The Bacterial toxin 50 domain-containing protein confronts a binder with mixed chemistry. At this site, strands carry hydrophobic side chains among polar ones, loops offer backbone and amide groups, and several lysines and an arginine add positive charge. A binder must cover this surface while making up for the hydrogen bonds to water that it displaces.

Target sequence: MGTGGVSTQTGTVVYSPNVSQQKQMRHIQGTVLANKSYLNSLDDAQNVLDAYNSGNHRLISENAKQSTVVIEVKGITGRYINTGNPNGLPDVNKPTNIFMIQSSGSPKILPVNPNKGRQ

The starting design is a helical minibinder of 64 residues: MSKKERLRKKYIKIAKEYLKNPELKYFIYVNYGSNYNDLKTDEDLKDFLEKAEFASEEFKKLKQ

Structure prediction before any mutation:
């Protein structure tokens, strides 16, 4: 039955099935502060979480003690934004398919630097 | 000082400890987009601390 050959590995963190809407709104287009990473919609955030929970993702990094994973989800694009760096680094605003999921009982989805997806 | 204010002060101190190491500070900012503005509200502070703790463990592995 599993001959479909999806070579994805799910992390060991188990997340509640629904994204925390209250937390997630801080990272949604239209409700996010202008200088922070965001997804286009709550539906996109939920789709990232569902992709993790169904194994339809590539695991990049995991820390089970911290209930945190970093994953690639092809087909969902968020904006990675990094501004106000005190070291004088240039502002960054670019698309990303790489997401961090945090908090097992009240999960939220954060777009992160797409360079994490290299390799 | 209230319990909430004492906890916030403690968490700000922890956040600043992560930012003292310039290499770790750079690693956190470049990979996860955390900056000083993340310390203004309780929710921003929690968000920063979660990123910083995760990134700190990744950073330690890279230095080994």
């Amino acid at each position: 039955m599993g001959t479909g050959g999806v070579s994805t590995q799910t992390g060991t963190v188990v997340y509640s099935p629904n994204v925390s809407q209250q937390k997630q709104m801080r990272h949604i287009q239209g409700t996010v502060l202008a200088n922070k990473s965001y997804l286009n919609s709550l539906d996109d955030a939920q789709n990232v979480l569902d992709a993790y929970n169904s194994g339809n993702h590539r695991l990049i990094s995991e820390n089970a003690k911290q209930s945190t994973v970093v994953i690639e989800v092809k087909g969902i694009t968020g904006r990675y934004i990094n501004t106000g760096n005190p070291n004088g680094l240039p502002d960054v605003n670019k698309p990303t398919n790489i997401f961090m999921i945090q908090s097992s009982g009240s999960p939220k989805i954060l777009p992160v630097n797409p360079n994490k997806g290299r390799q | 000082m209230s319990k909430k204010e004492r906890l916030r002060k403690k968490y700000i101190k922890i956040a600043k400890e992560y930012l003292k190491n310039p290499e770790l500070k750079y690693f956190i900012y470049v990979n996860y987009g955390s900056n000083y503005n993340d310390l203004k509200t309780d929710e921003d502070l929690k968000d920063f601390l979660e990123k910083a703790e995760f990134a700190s463990e990744e950073f330690k592995k890279l230095k080994q």

All structures here are predicted, and the outcomes are computed from their interfaces rather than measured. Each mutant is made from the best design so far, the incumbent, and compared with it. Replacements are always in the binder.

How does Y29E/E43L/E53K fare? In helix 2, Y29 rests against target N85 and P86 and hydrogen-bonds through its backbone to Y80 and N82. In helix 4, E43 meets target R26 and E53 meets target Q66.

The mutant scores far below the starting design and has no reliable predicted pose. A charge in place of the ring may suit the target loop poorly, but the three replacements cannot be separated.

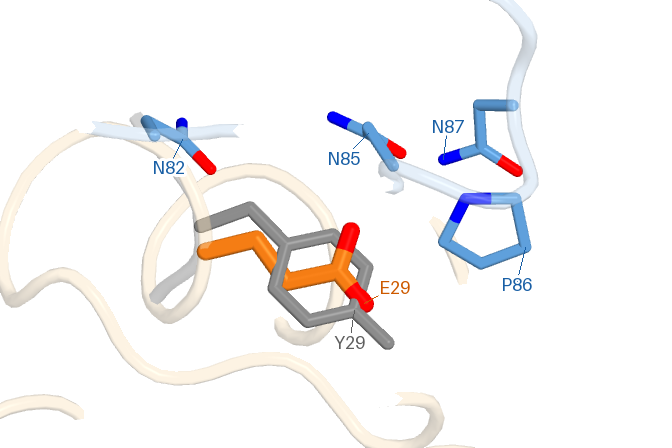
Y29E is overlaid on the incumbent's pose, with the old side chain gray, the new one orange, and target N82, N85, P86 and N87 blue. Dashes in these pictures mark polar contacts in a single prediction; a bond that most other predictions lack is treated as absent in the text.

What follows from V30K/Y32F/E53R? The backbone of V30 bonds to target Y80 and N113, and that of E53 to Q66. Y32, ending helix 2, lies against target M100 and V112 and hydrogen-bonds to K116.

This combination is expected to reduce affinity sharply, and its placement is uncertain. Phenylalanine lacks the hydroxyl that probably bonds to target K116, and two added positive charges may be unwelcome near a basic surface.

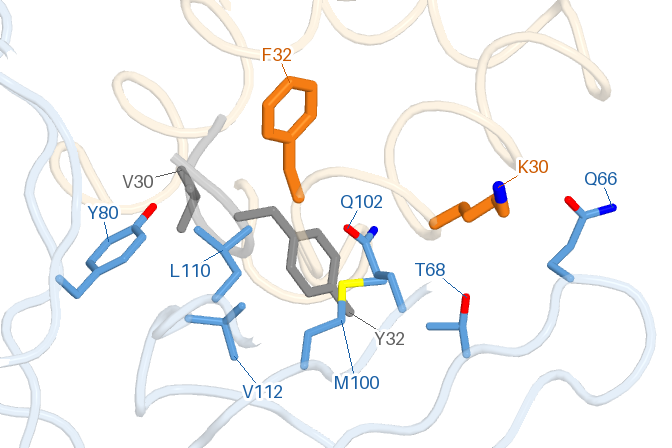
Y32F and V30K appear with target residues including Y80, M100 and V112.

Where does K3L/D38I/E53K land? K3 in helix 1 has no lasting target contact, D38 in helix 3 forms a salt bridge with target K36, and E53 touches target Q66.

It scores far below the incumbent, with no dependable binding geometry. Isoleucine cannot keep the salt bridge, which is one plausible cost.

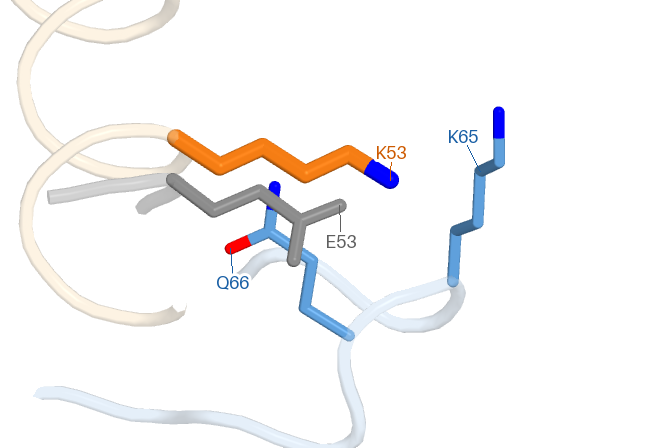
E53K is superimposed on the incumbent's pose beside target K65 and Q66.

What happens with D38M/E50N/E57Q? D38 pairs with target K36, while in helix 4, E50 pairs with target K108 and E57 only grazes N63 and Q66.

A large reduction in affinity is expected, and no convincing complex emerges. Neutralizing three acids, two of them in salt bridges, probably weakens the attraction to the target's lysines.

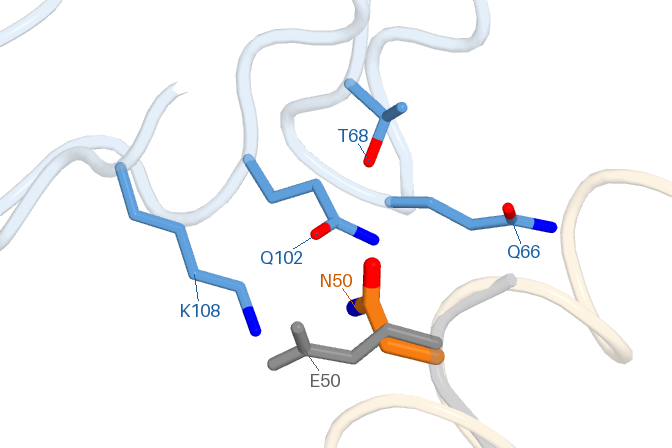
E50N is laid over the incumbent's pose near target Q66, T68, Q102 and K108.

How does K51D/F54Q compare? In helix 4, K51 leans on target L110. F54 nestles among target S61, E62, N63, T68, V70 and M100, with its backbone bonded to Q66.

The mutant scores far below the incumbent and cannot be placed with confidence. Glutamine is probably a poor substitute for a broad ring on these strands, although aspartate also gives up the long hydrocarbon stem of lysine.

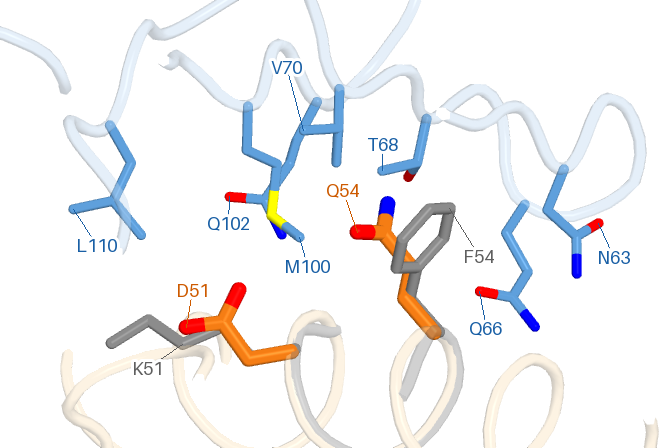
F54Q and K51D are overlaid on the incumbent's pose, facing target T68, V70, M100 and L110.

What does Y32L/E50Q do, given that Y32 contacts target M100, V112 and K116, and E50 bridges to target K108?

It is expected to reduce affinity greatly, and the pose is unresolved. Leucine stays hydrophobic but has neither ring nor hydroxyl, and glutamine keeps the shape of glutamate without its charge. Either loss could matter.

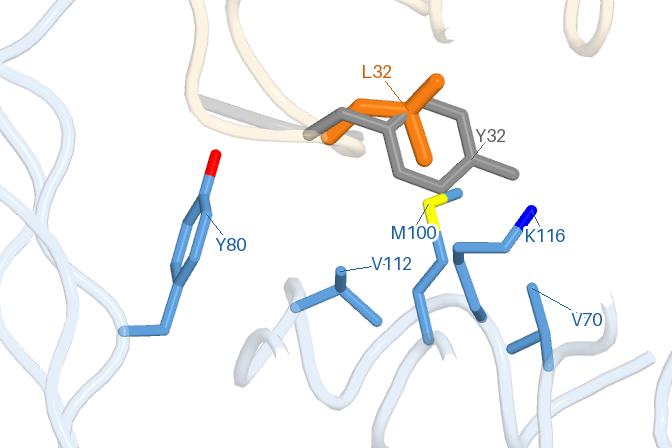
Y32L is shown among target V70, Y80, M100, V112 and K116.

What becomes of D38N/E53K/F54N? The original residues supply the salt bridge to target K36, contact with Q66 and ring packing around V70, respectively.

This mutant scores far below the incumbent, leaving no trustworthy contacts to inspect. A small polar asparagine is unlikely to fill the space of F54, and the charge changes may add to the cost.

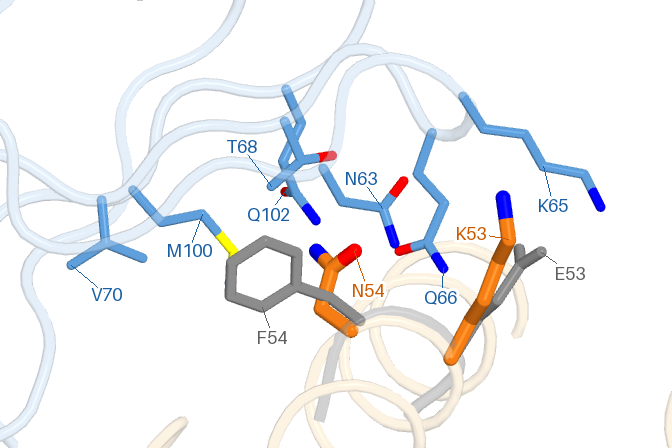
F54N and E53K are superimposed on the incumbent's pose near target Q66, T68, V70 and M100.

How does the design respond to D47G/E57K? D47 in helix 4 makes a salt bridge with target K108, whereas E57 merely brushes target N63 and Q66.

The pair is expected to reduce affinity steeply, and the binder finds no well-defined position. Glycine removes the carboxylate and may loosen the helix, while lysine makes the binder more positive still.

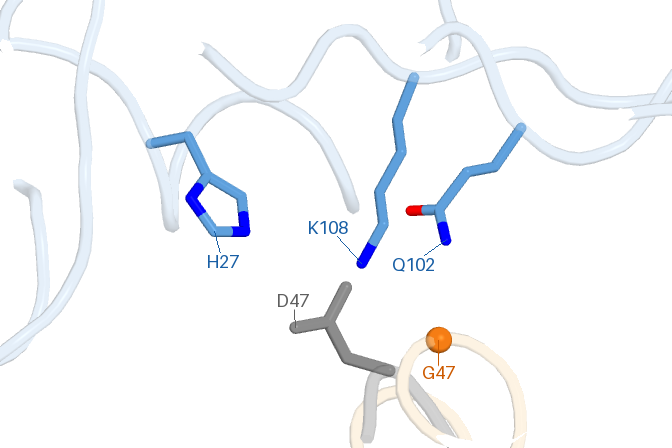
D47G appears beside target H27, Q102 and K108.

What about F54N/E57A, which changes the ring lying on the target's strands and an acid at the edge of the interface?

It scores far below the incumbent, without a reliable pose. Since E57 hardly contacts the target, loss of the F54 ring is the likelier cause.

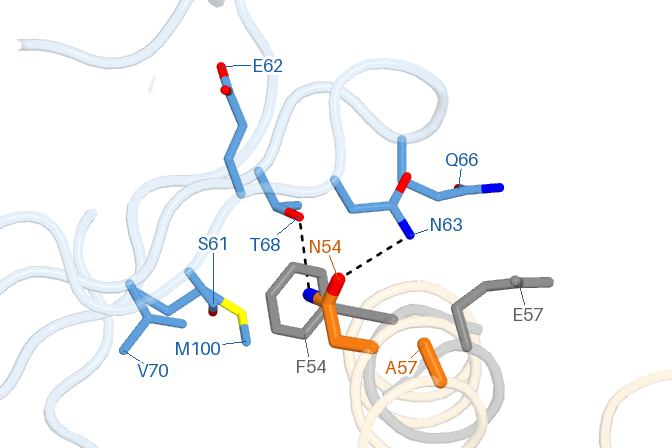
F54N and E57A are shown with target S61, N63, Q66, T68, V70 and M100.

What is the effect of Y29M/D38T, where Y29 lies along target N85 and P86 and D38 pairs with target K36?

The mutant scores below the incumbent. M29 retains the backbone bonds to target Y80 and N82 and now touches N85 and L89, but T38 makes no steady contact. Elsewhere, binder Y32 gains packing against target K116, and E53 trades its backbone bond to target Q66 for a side-chain one. These adjustments apparently fail to offset the lost salt bridge, the lost ring, or both.

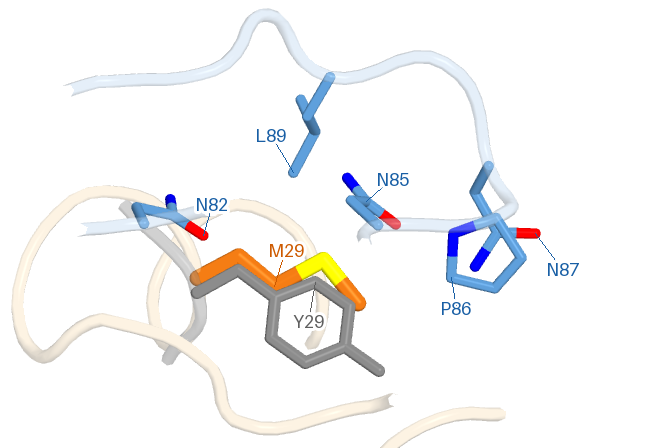
Y29M is drawn with target N82, N85, P86, N87 and L89.

How does G33N/K51T turn out? G33, in the loop after helix 2, bonds through its backbone to target Y80, and K51 rests on target L110.

It is expected to reduce affinity. N33 keeps that bond, adds hydrogen bonds to the backbone of target N35 and I81, and presses against Y80 and N82. Binder Y29 also gains contacts with target N82 and L89. However, T51 leaves target L110 and scarcely reaches M100 and Q102, and binder D44 loses its salt bridge to target K36. These losses may outweigh the new polar contacts, which must first displace water.

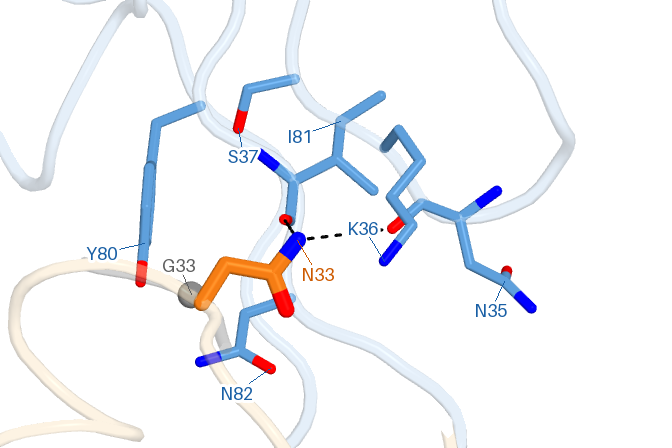
G33N sits among target N35, K36, S37, Y80, I81 and N82.

What results from N35F/E58Q? The binder's loop residue N35 hydrogen-bonds to the backbone of target T83, and E58 in helix 4 bonds to target S61 and pairs with K116.

The mutant scores far below the incumbent, and its binding mode is unclear. Phenylalanine cannot make the side-chain hydrogen bond and glutamine cannot make the salt bridge, so two separate attachments may suffer.

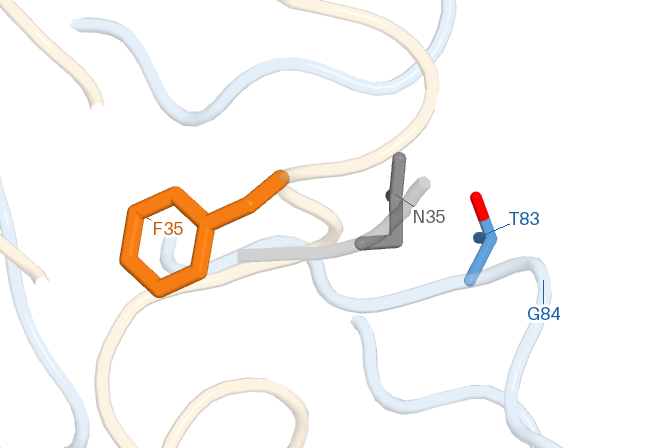
N35F is shown next to target T83 and G84.

Where does E50D/E58I stand? E50 bridges to target K108, and E58 engages target S61 and K116.

Affinity is expected to be much reduced, and no credible pose is predicted. Aspartate keeps the charge with less reach, while isoleucine forfeits both polar interactions of E58. The latter looks costlier, though neither is tested alone.

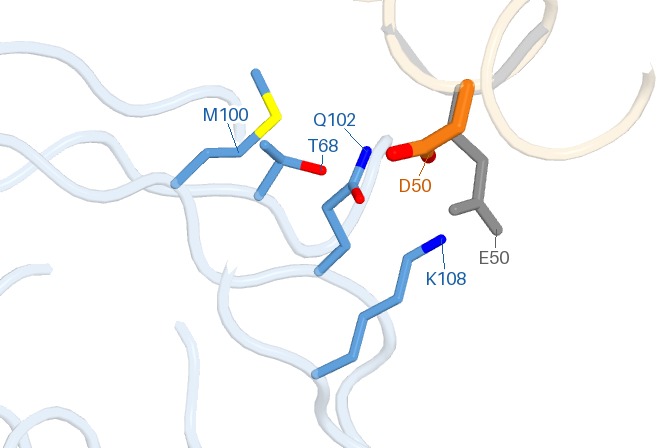
E50D is laid over the incumbent's pose near target T68, M100, Q102 and K108.

What comes of F27Y/Y29N/E43Q? F27 in helix 2 only skims target K116, Y29 lies against target N85 and P86, and E43 touches target R26.

This mutant scores above the starting design and becomes the incumbent, so all three replacements carry forward. Y27 hydrogen-bonds to target K116. N29 keeps the backbone bonds to target Y80 and N82 and adds side-chain bonds to N82 and N85, while Q43 still rests on R26. A short amide can both donate and accept hydrogen bonds, which may suit this asparagine-rich stretch better than tyrosine, glutamate or methionine does. The new hydroxyl of Y27 could matter just as much.

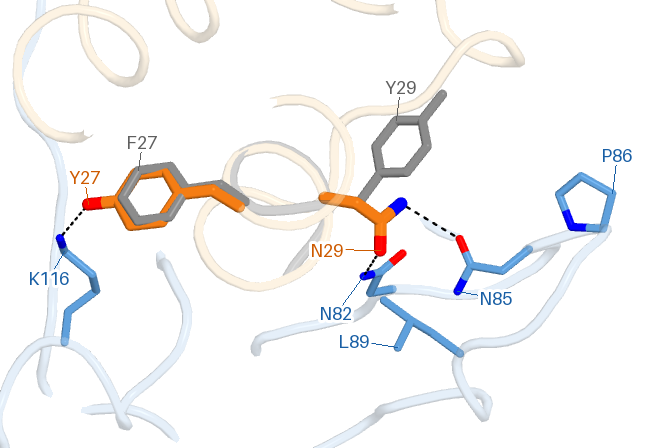
Y29N and F27Y appear with target N82, N85, P86, L89 and K116.

How does this incumbent take E50I/E58Q, at the acids that pair with target K108 and K116?

The changes are expected to reduce affinity heavily, and the complex becomes uncertain. Neither salt bridge can survive. Every mutant that removes the E58 charge fares badly, which suggests it matters, although each carries a second replacement.

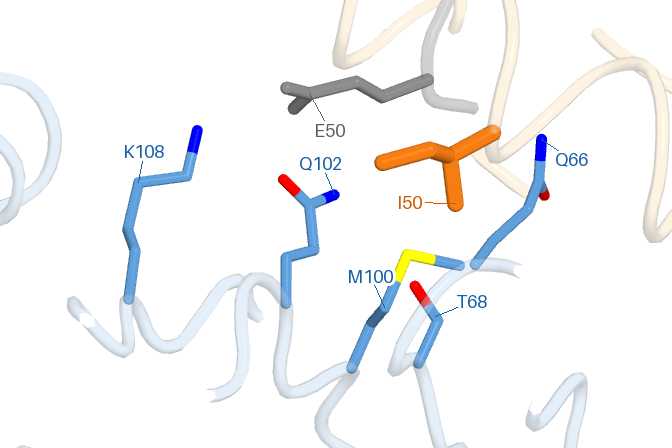
E50I is drawn near target Q66, T68, M100, Q102 and K108.

What does N29Y/F54G bring? N29 hydrogen-bonds to target N82 and N85, and F54 covers the target's strands around T68, V70 and M100.

It scores far below the incumbent, with no settled pose. Tyrosine at position 29 is compatible with binding in the modelled starting complex, so suspicion falls mainly on glycine, which removes the ring and favors helices poorly.

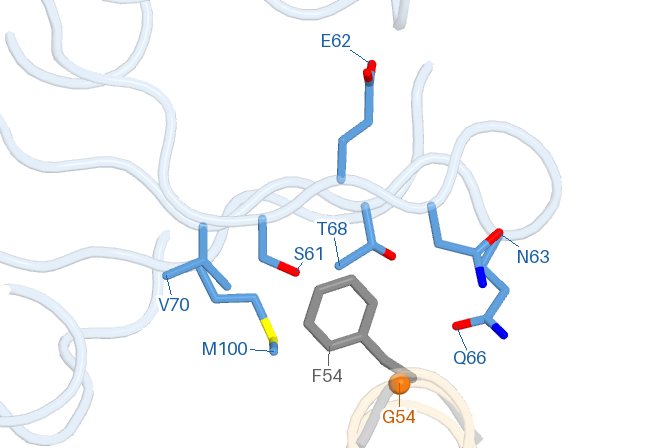
F54G is overlaid on the incumbent's pose among target S61, N63, Q66, T68, V70 and M100.

How does D47E/E53K fare? In the incumbent, D47 forms salt bridges with target R26 and K108, and E53 lies against target Q66 and bonds to it through the backbone.

The pair is expected to enhance affinity, and both replacements are kept. E47 holds both salt bridges and adds a hydrogen bond to target H27, plausibly because its extra methylene extends its reach. K53 preserves the contacts with target Q66, which need no acid. Neither replacement is isolated, but the result suggests that the earlier mutants containing E53K may suffer chiefly from their other changes.

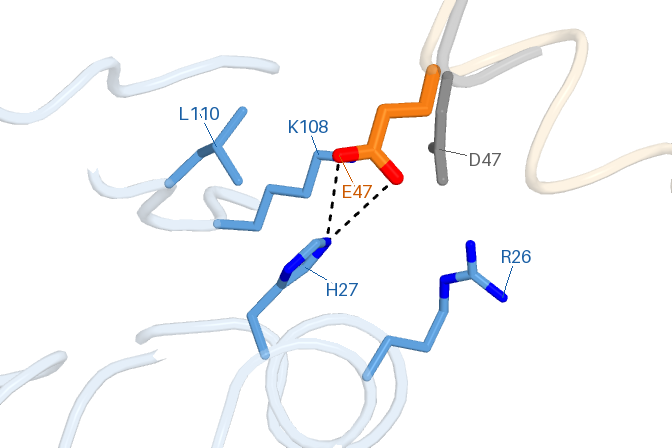
D47E is shown with target R26, H27, K108 and L110.

The best design overall is F27Y/Y29N/E43Q/D47E/E53K, which scores above the start and has a confidently predicted interface.

Final sequence: MSKKERLRKKYIKIAKEYLKNPELKYYINVNYGSNYNDLKTDQDLKEFLEKAKFASEEFKKLKQ

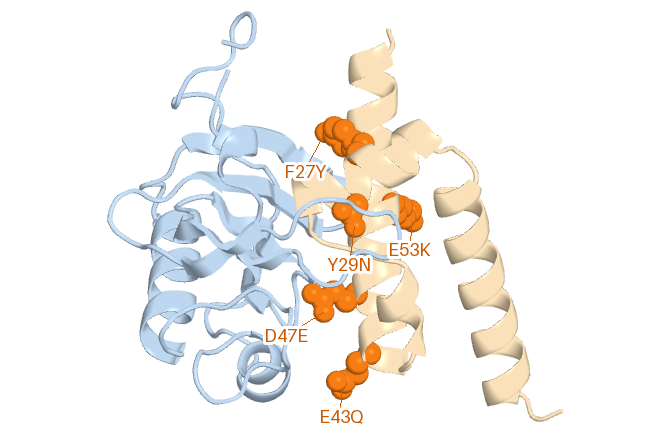
The whole final complex shows the target in pale blue and the binder in pale orange, with side chains that differ from the start as orange spheres.

For this target, the predictions favor two aromatic anchors on the binder: F54 against target T68, V70 and M100, and Y32 against M100 and V112 with a hydrogen bond to K116. The long side chain of binder K51 covers target L110. Backbone groups at binder positions 29, 30, 31 and 33 fasten to target Y80, N82 and N113. Around them, the favored side chains form hydrogen bonds: tyrosine at 27 for target K116, asparagine at 29 for N82 and N85, asparagine at 35 for the T83 backbone, and glutamine at 43 for R26.

The predictions also favor acids facing the target's positive charges: binder D38 and D44 for target K36, D44 and E47 for R26, E47 for K108, and E58 for K116. Binder E50 is best retained too, although in the final model it rests against target Q102 instead of bridging to K108. Position 53 can accommodate lysine. Because every mutant combines replacements, individual roles remain inferences, but the pattern argues against shrinking the aromatic anchors or making them polar, neutralizing the salt-bridging acids, shortening K51, and putting glycine into helix 4.